# A helical minibinder against a DUF2293 protein

The binder covers a patch of the DUF2293 domain-containing protein from Hyphomicrobiales where neighboring phenylalanines on a helix lie beside a tyrosine in a loop. Acidic side chains border this aromatic surface, some from the target's C-terminal tail.

Target sequence: MNAPTGRRRAIAKALTALLPVAPYSDMERIREDAASRHLKTLPPTIAVWLATVAHVRHVHTDYEKLLAEGYDRDAARFFVVNDINAWLTKWRATRLLDPDDDDA

Starting binder, 93 residues: MSLAEKKRNMRILKKAKKKLRQHEKQLRKLFKEGASEAEFLALKATADKEMNAIIPQLAPKSLKRMNRKLKELLSIIQQQANIAEKREKAAAK

Modelled complex:
């Protein structure tokens, strides 16, 4: 079993600050994703943000359904961005996607 | 660029961004409504025409950025038109 690292503690702290009222199951998945290998070179706050957006997109929107229907990633992302922000607002997130941002 | 040129560019850029957002809003509306191929292609033509009336007035950096955003939007609209066409052909059988 892995002991918590300093990075894992920083991730947990950043996640609690970002998502004060998100459900436990969502928080656990996001924490796990933020600690993943492809995000480990990023500052914990950035890793947590990217993991949160990806989790909400994949789990709580029609993003995967749109991909399965033949939409490419850019189109699927375009059509779900407002739904992501609705979920983040429901969780009282301290940050939202900027719809005009190229990464949204 | 002079201060006057920067101010003019910012006014035109604001107009271009507002118009682009209007076309994006229309695209989301048509998507929700399950619009026809023809409706998506009409949106594509309108967005292309209206944005190209504004974009050439922009300073080079702003022009390049807005052209990239327009190209991305037109690609998404065309993809919607293609999917609508397939849906219409399937329903006609």
């Amino acid at each position: 079993m892995n002991a918590p690292t300093g990075r894992r503690r920083a991730i947990a702290k950043a996640l609690t600050a970002l998502l004060p009222v998100a459900p436990y199951s969502d928080m656990e998945r996001i924490r796990e994703d933020a600690a993943s290998r492809h995000l480990k070179t990023l500052p914990p706050t950035i890793a947590v943000w990217l993991a949160t957006v990806a989790h909400v997109r994949h789990v709580h929107t029609d993003y995967e359904k749109l991909l399965a229907e033949g939409y490419d990633r850019d189109a699927a992302r375009f059509f779900v961005v407002n739904d992501i922000n609705a979920w983040l607002t429901k969780w009282r997130a301290t940050r939202l996607l900027d719809p005009d941002d190229d990464d949204a | 660029m002079s201060l006057a040129e920067k101010k003019r560019n910012m006014r035109i850029l604001k107009k271009a961004k507002k118009k682009l957002r209007q076309h994006e809003k229309q695209l989301r509306k048509l998507f929700k409504e399950g619009a026809s191929e023809a409706e998506f292609l009409a949106l594509k033509a309108t967005a292309d025409k209206e944005m190209n009336a504004i974009i050439p007035q922009l300073a080079p950096k702003s022009l390049k950025r807005m052209n990239r955003k327009l190209k991305e939007l037109l690609s998404i609209i065309q993809q919607q038109a293609n999917i609508a066409e397939k849906r219409e052909k399937a329903a006609a059988k």

The binder presents helices 1 and 3 to target Tyr71, Phe78 and Phe79. Each design below is ranked against the parent, meaning the best design so far. All structures and outcomes reflect a computer prediction of the interface, not an experimental measurement.

## 1. Position 31

Swapping phenylalanine 31 to isoleucine, in binder helix 1, is predicted to be harmful. The parent's ring rests against target Tyr71 and Phe79, and a shorter, branched side chain may fit them less well. The variant cannot be placed reliably, so its contacts are unknown.

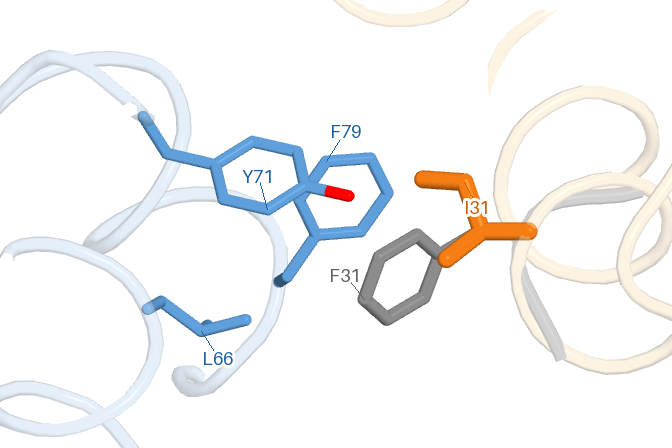
Phenylalanine 31 (gray) to isoleucine (orange), overlaid on the parent's pose, with target Leu66, Tyr71 and Phe79 in blue. Each close-up shows one of several predicted models, with close polar atoms joined by dashes; the text counts only contacts that most of the models share.

## 2. Positions 79 and 80

Glutamine 79 to leucine and glutamine 80 to tryptophan, both in helix 3, are expected to make a weaker binder. In the parent, Gln79 hydrogen-bonds to the backbone and side chain of target Asp72, while Gln80 lies against target Tyr71 and Phe79. Leucine cannot supply those bonds and tryptophan may crowd the rings, but the new pose is uncertain and either swap could be responsible.

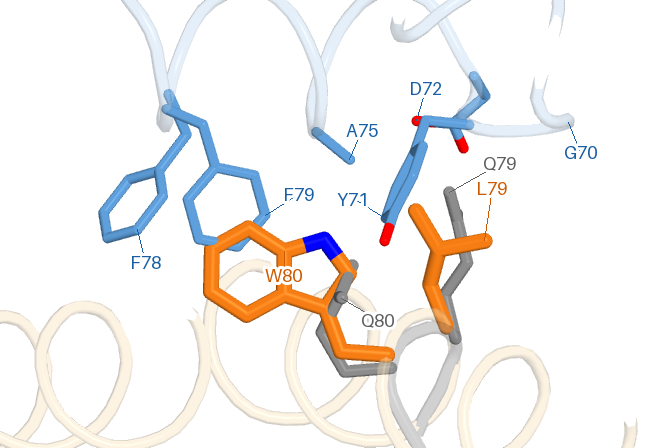
Glutamine 79 to leucine and glutamine 80 to tryptophan, overlaid on the parent's pose near target Tyr71, Asp72 and Phe79.

## 3. Position 28

Changing arginine 28 to methionine in helix 1 is predicted to be harmful. Arginine lies along target Phe78 and hydrogen-bonds to its backbone. Methionine offers a flexible chain without a side-chain donor, which may be why no dependable binding arrangement emerges.

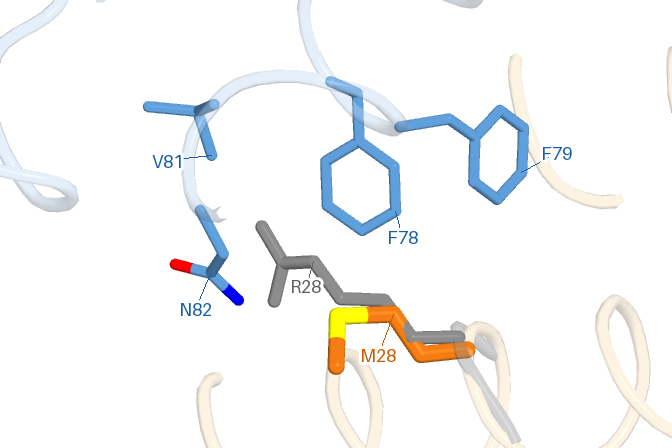
Arginine 28 to methionine, overlaid on the parent's pose beside target Phe78, Phe79, Val81 and Asn82.

## 4. Position 24

A weaker binder is expected from glutamate 24 to tyrosine, in helix 1. The glutamate touches target Phe78 and sits near the like charge of target Asp100. Tyrosine removes that charge, yet the design's placement becomes uncertain, perhaps because a bulky ring fits poorly beside Phe78.

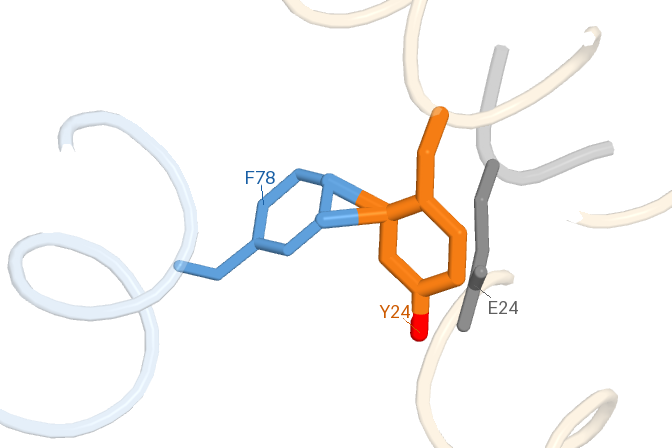
Glutamate 24 to tyrosine, beside target Phe78.

## 5. Positions 25 and 31

Together, lysine 25 to glutamate and phenylalanine 31 to histidine are predicted to be helpful. Both lie in helix 1, where position 25 makes no lasting target contact before or after. His31 preserves the packing against target Tyr71 and Phe79 and adds a hydrogen bond to Tyr71. A polar ring plausibly suits tyrosine, though the charge reversal at 25 may also contribute. Both swaps carry forward.

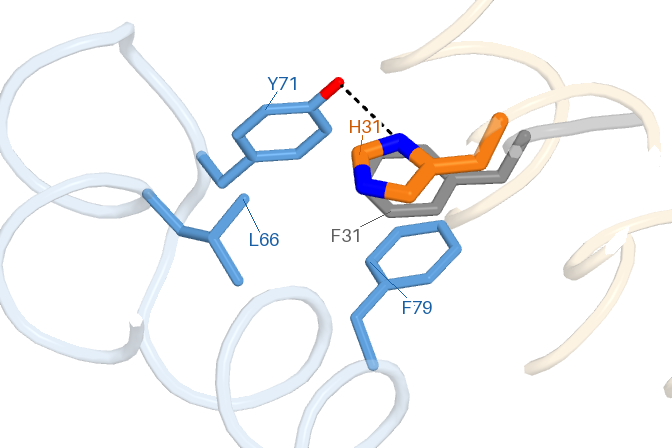
Phenylalanine 31 to histidine, with target Leu66, Tyr71 and Phe79.

## 6. Position 24

With glutamate 24 to phenylalanine, the design is expected to be a much weaker binder. The parent's glutamate leans on target Phe78, whereas the variant finds no convincing position on the target. Alongside design 4, this suggests that an aromatic side chain suits position 24 poorly despite its aromatic neighbor.

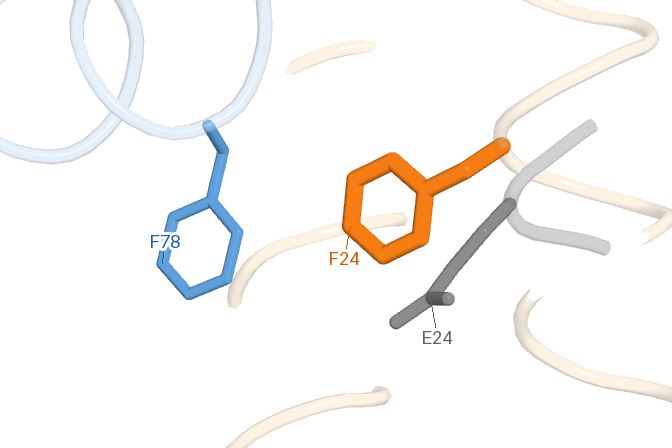
Glutamate 24 to phenylalanine, next to target Phe78.

## 7. Position 24

The swap of glutamate 24 to lysine is predicted to be very helpful. Lysine touches target Phe78 as glutamate does, while binder Lys69 loses a hydrogen bond to the backbone of target Asp100. These contacts do not explain the gain. A reasonable inference is that a slender, positive side chain complements the acidic tail even without a salt bridge. This design becomes the parent.

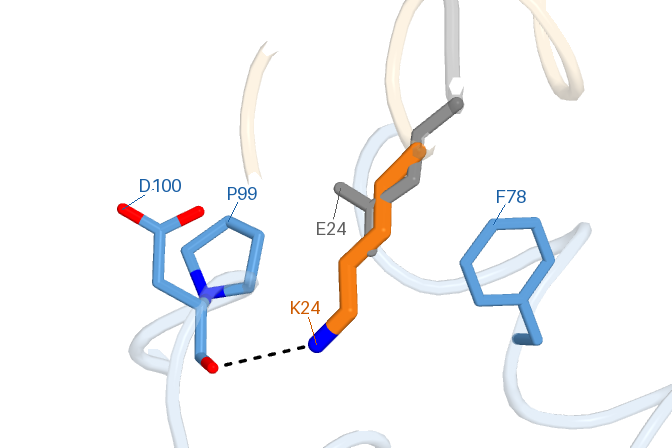
Glutamate 24 to lysine, with target Phe78, Pro99 and Asp100.

## 8. Position 76

Turning isoleucine 76 to glutamate, in helix 3, is predicted to be very harmful. Isoleucine nestles against target Ala75, Phe78 and Phe79, the nonpolar middle of the site. Burying a carboxylate there would probably strip away its water without supplying a partner, and the variant has no reliable bound pose.

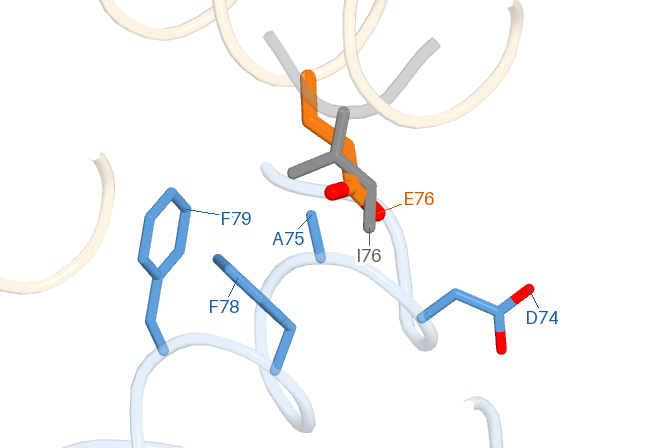
Isoleucine 76 to glutamate, among target Asp74, Ala75, Phe78 and Phe79.

## 9. Position 80

Trimming glutamine 80 to alanine is expected to give a stronger binder. In the parent, Gln80 both touches and hydrogen-bonds to target Tyr71, while alanine only grazes Tyr71 and Phe79. Binder His31, which lacks its hydrogen bond to Tyr71 in this parent, regains it in place of packing on that ring, and binder Gln79 now rests against Tyr71. The small side chain may let its neighbors settle around the tyrosine. Ala80 is kept.

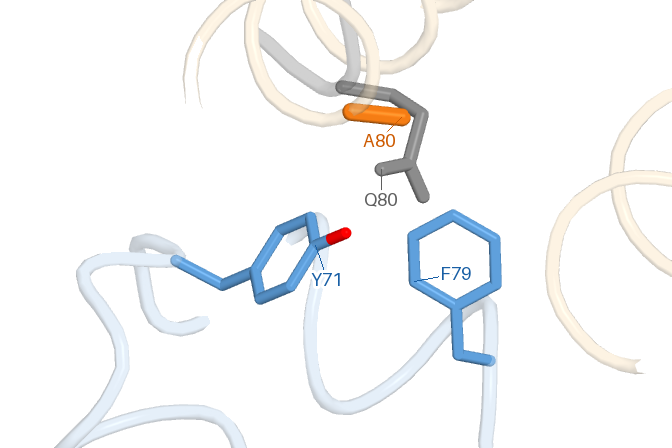
Glutamine 80 to alanine, facing target Tyr71 and Phe79.

## 10. Position 67

Asparagine 67 to arginine is predicted to be harmless, leaving the ranking about the same. Neither side chain at this helix 3 position steadily engages the target, so the added positive charge apparently has little to act on. The parent keeps Asn67.

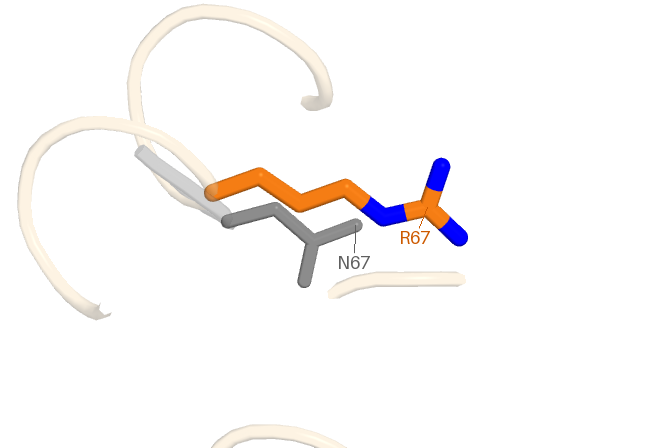
Asparagine 67 to arginine, with no target residue near enough to draw.

## 11. Positions 21 and 76

This design pairs arginine 21 to asparagine with isoleucine 76 to serine and is expected to be a weaker binder. In helix 1, Asn21 maintains contact with target Asp100 and adds a hydrogen bond to it. Ser76 only brushes target Ala75, giving up the isoleucine's packing against Phe78 and Phe79. That lost nonpolar contact is the likelier cause, although neither swap is tested alone.

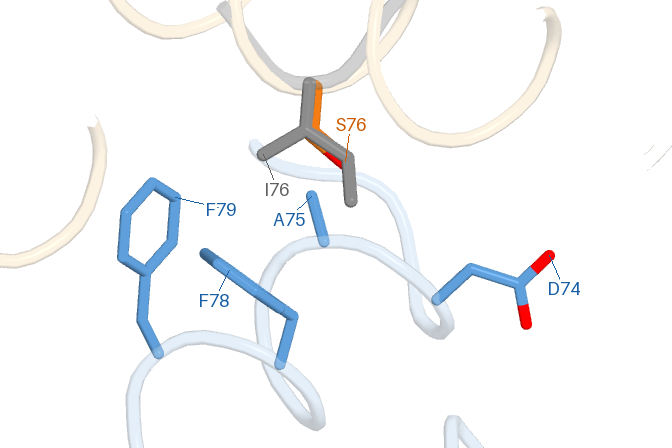
Isoleucine 76 to serine, with target Asp74, Ala75, Phe78 and Phe79.

## 12. Positions 28 and 83

Combining arginine 28 to glutamate with isoleucine 83 to lysine is predicted to be harmful. Glu28 still touches target Phe78 but loses the hydrogen bond to its backbone. Lys83, in helix 3, retains contact with target Gly70 and Tyr71 and bonds to the backbone of Glu69.

Elsewhere, binder Lys24 and Lys69 gain hydrogen bonds to the backbones of target Pro99 and Asp100, respectively, and binder Arg68 forms a salt bridge with target Asp102. The lost bond at 28, or its negative charge near an acidic target, may outweigh these additions, though Lys83 could share the blame.

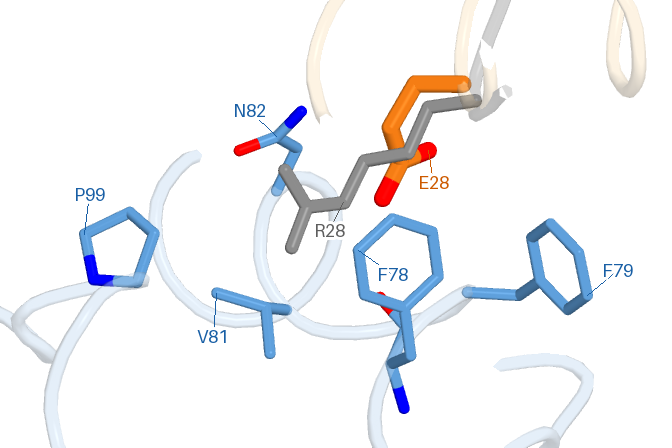
Arginine 28 to glutamate, near target Phe78, Phe79, Val81, Asn82 and Pro99.

## 13. Position 21

Little change in binding is expected from arginine 21 to histidine. Both residues lie against target Asp100, and histidine adds a hydrogen bond to it. Such a bond at the rim may be worth little because water competes for the same groups. Arg21 stays.

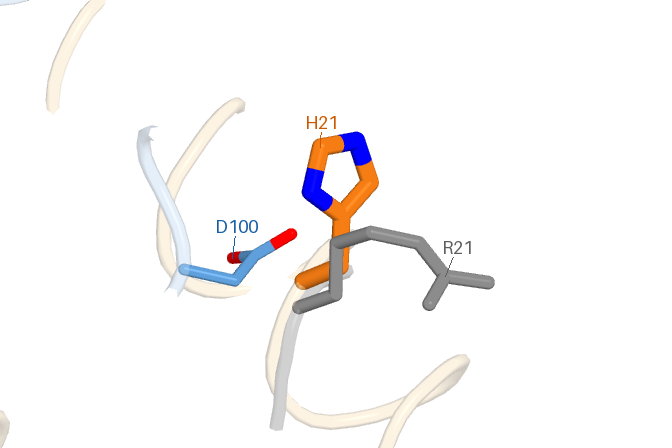
Arginine 21 to histidine, beside target Asp100.

## 14. Positions 28 and 79

Arginine 28 to phenylalanine plus glutamine 79 to methionine is expected to yield a weaker binder. Phe28 spreads across target Phe78, Phe79 and Val81, and Met79 contacts target Tyr71, Asp72 and Ala75. However, the parent's hydrogen bonds to the Phe78 backbone and to Asp72 disappear. Broader packing seems not to compensate, though the cost cannot be divided between the swaps.

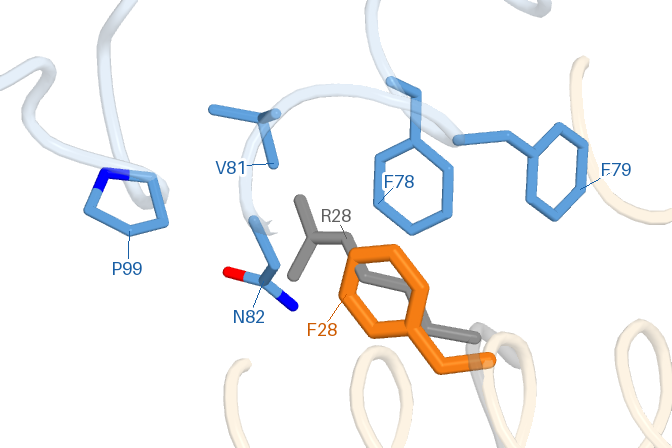
Arginine 28 to phenylalanine, with target Phe78, Phe79, Val81, Asn82 and Pro99.

## 15. Positions 31 and 80

Returning histidine 31 to phenylalanine and alanine 80 to glutamine is predicted to be very harmful. Phe31 meets target Leu66, Tyr71 and Phe79 but cannot hydrogen-bond to the tyrosine. Gln80 takes over that role and presses against both rings, while binder Gln79 loses contact with target Tyr71 and binder Ile83 with target Gly70. The fit around the tyrosine appears to matter more than simply having a bond to it.

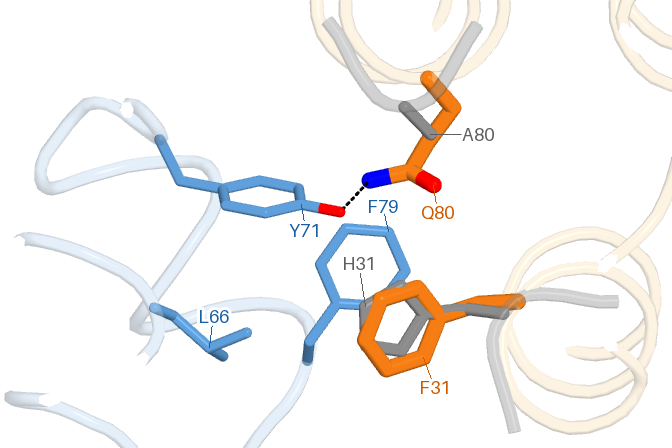
Histidine 31 to phenylalanine and alanine 80 to glutamine, around target Leu66, Tyr71 and Phe79.

## 16. Position 74

Swapping leucine 74 to asparagine in helix 3 is predicted to be harmless but brings no clear gain. Neither residue holds a persistent target contact, which probably explains why the change in polarity matters so little. The parent retains Leu74.

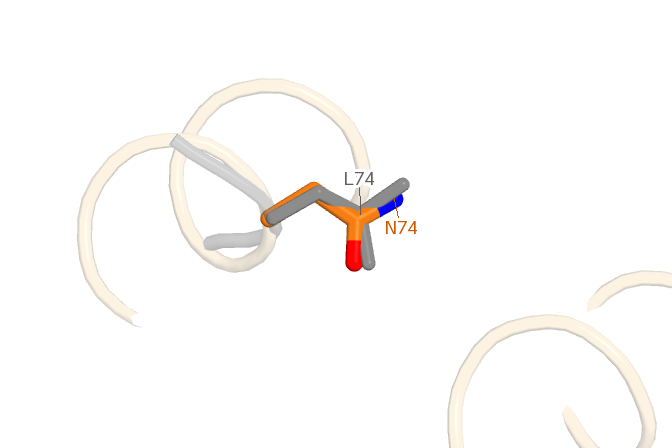
Leucine 74 to asparagine, with no target residue close enough to show.

## 17. Position 79

The design carrying glutamine 79 to tyrosine is expected to be a weaker binder. Tyrosine lies against target Tyr71 and Asp72 and still hydrogen-bonds to the Asp72 side chain, but the bond to its backbone is gone. Glutamine's flexible amide seems better able to engage both parts of this loop residue.

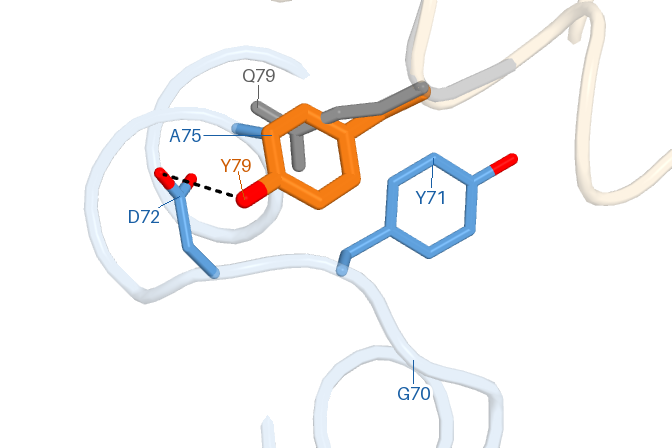
Glutamine 79 to tyrosine, near target Gly70, Tyr71, Asp72 and Ala75.

## The best design and what the target favors

Design 9 ranks highest and is expected to be a much stronger binder than the start, with a confidently modelled interface. It carries glutamate 24 to lysine, lysine 25 to glutamate, phenylalanine 31 to histidine and glutamine 80 to alanine.

Final sequence: MSLAEKKRNMRILKKAKKKLRQHKEQLRKLHKEGASEAEFLALKATADKEMNAIIPQLAPKSLKRMNRKLKELLSIIQQAANIAEKREKAAAK

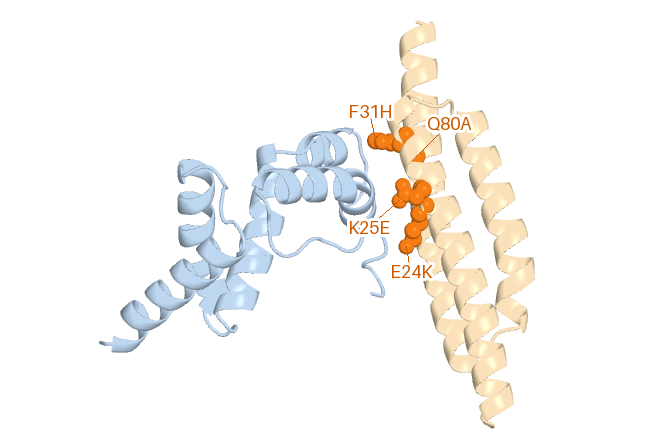
The final complex, with the target pale blue, the binder pale orange and side chains that differ from the start as orange spheres.

The predictions favor a nonpolar center, with binder Ile76 and Leu27 covering target Phe78 and Phe79, and binder Ile83 against target Gly70 and Tyr71. The evidence is firmest for Ile76, since Leu27 is never varied and Ile83 never alone.

Around that center, they favor well-placed polar groups on the binder: Arg28 for the Phe78 backbone, Gln79 for the backbone and side chain of Asp72, and His31 for Tyr71, accompanied by a small residue at 80. At binder position 24, near the acidic tail, flexible and positive lysine fares best among the residues tried.

They argue against aromatic rings at 24, a negative or small polar residue at 76, isoleucine at 31, and swaps at 28 or 79 that surrender hydrogen bonds to the target's backbone. The single swaps at 21, 67 and 74 make little difference, and added contacts alone do not ensure stronger predicted binding.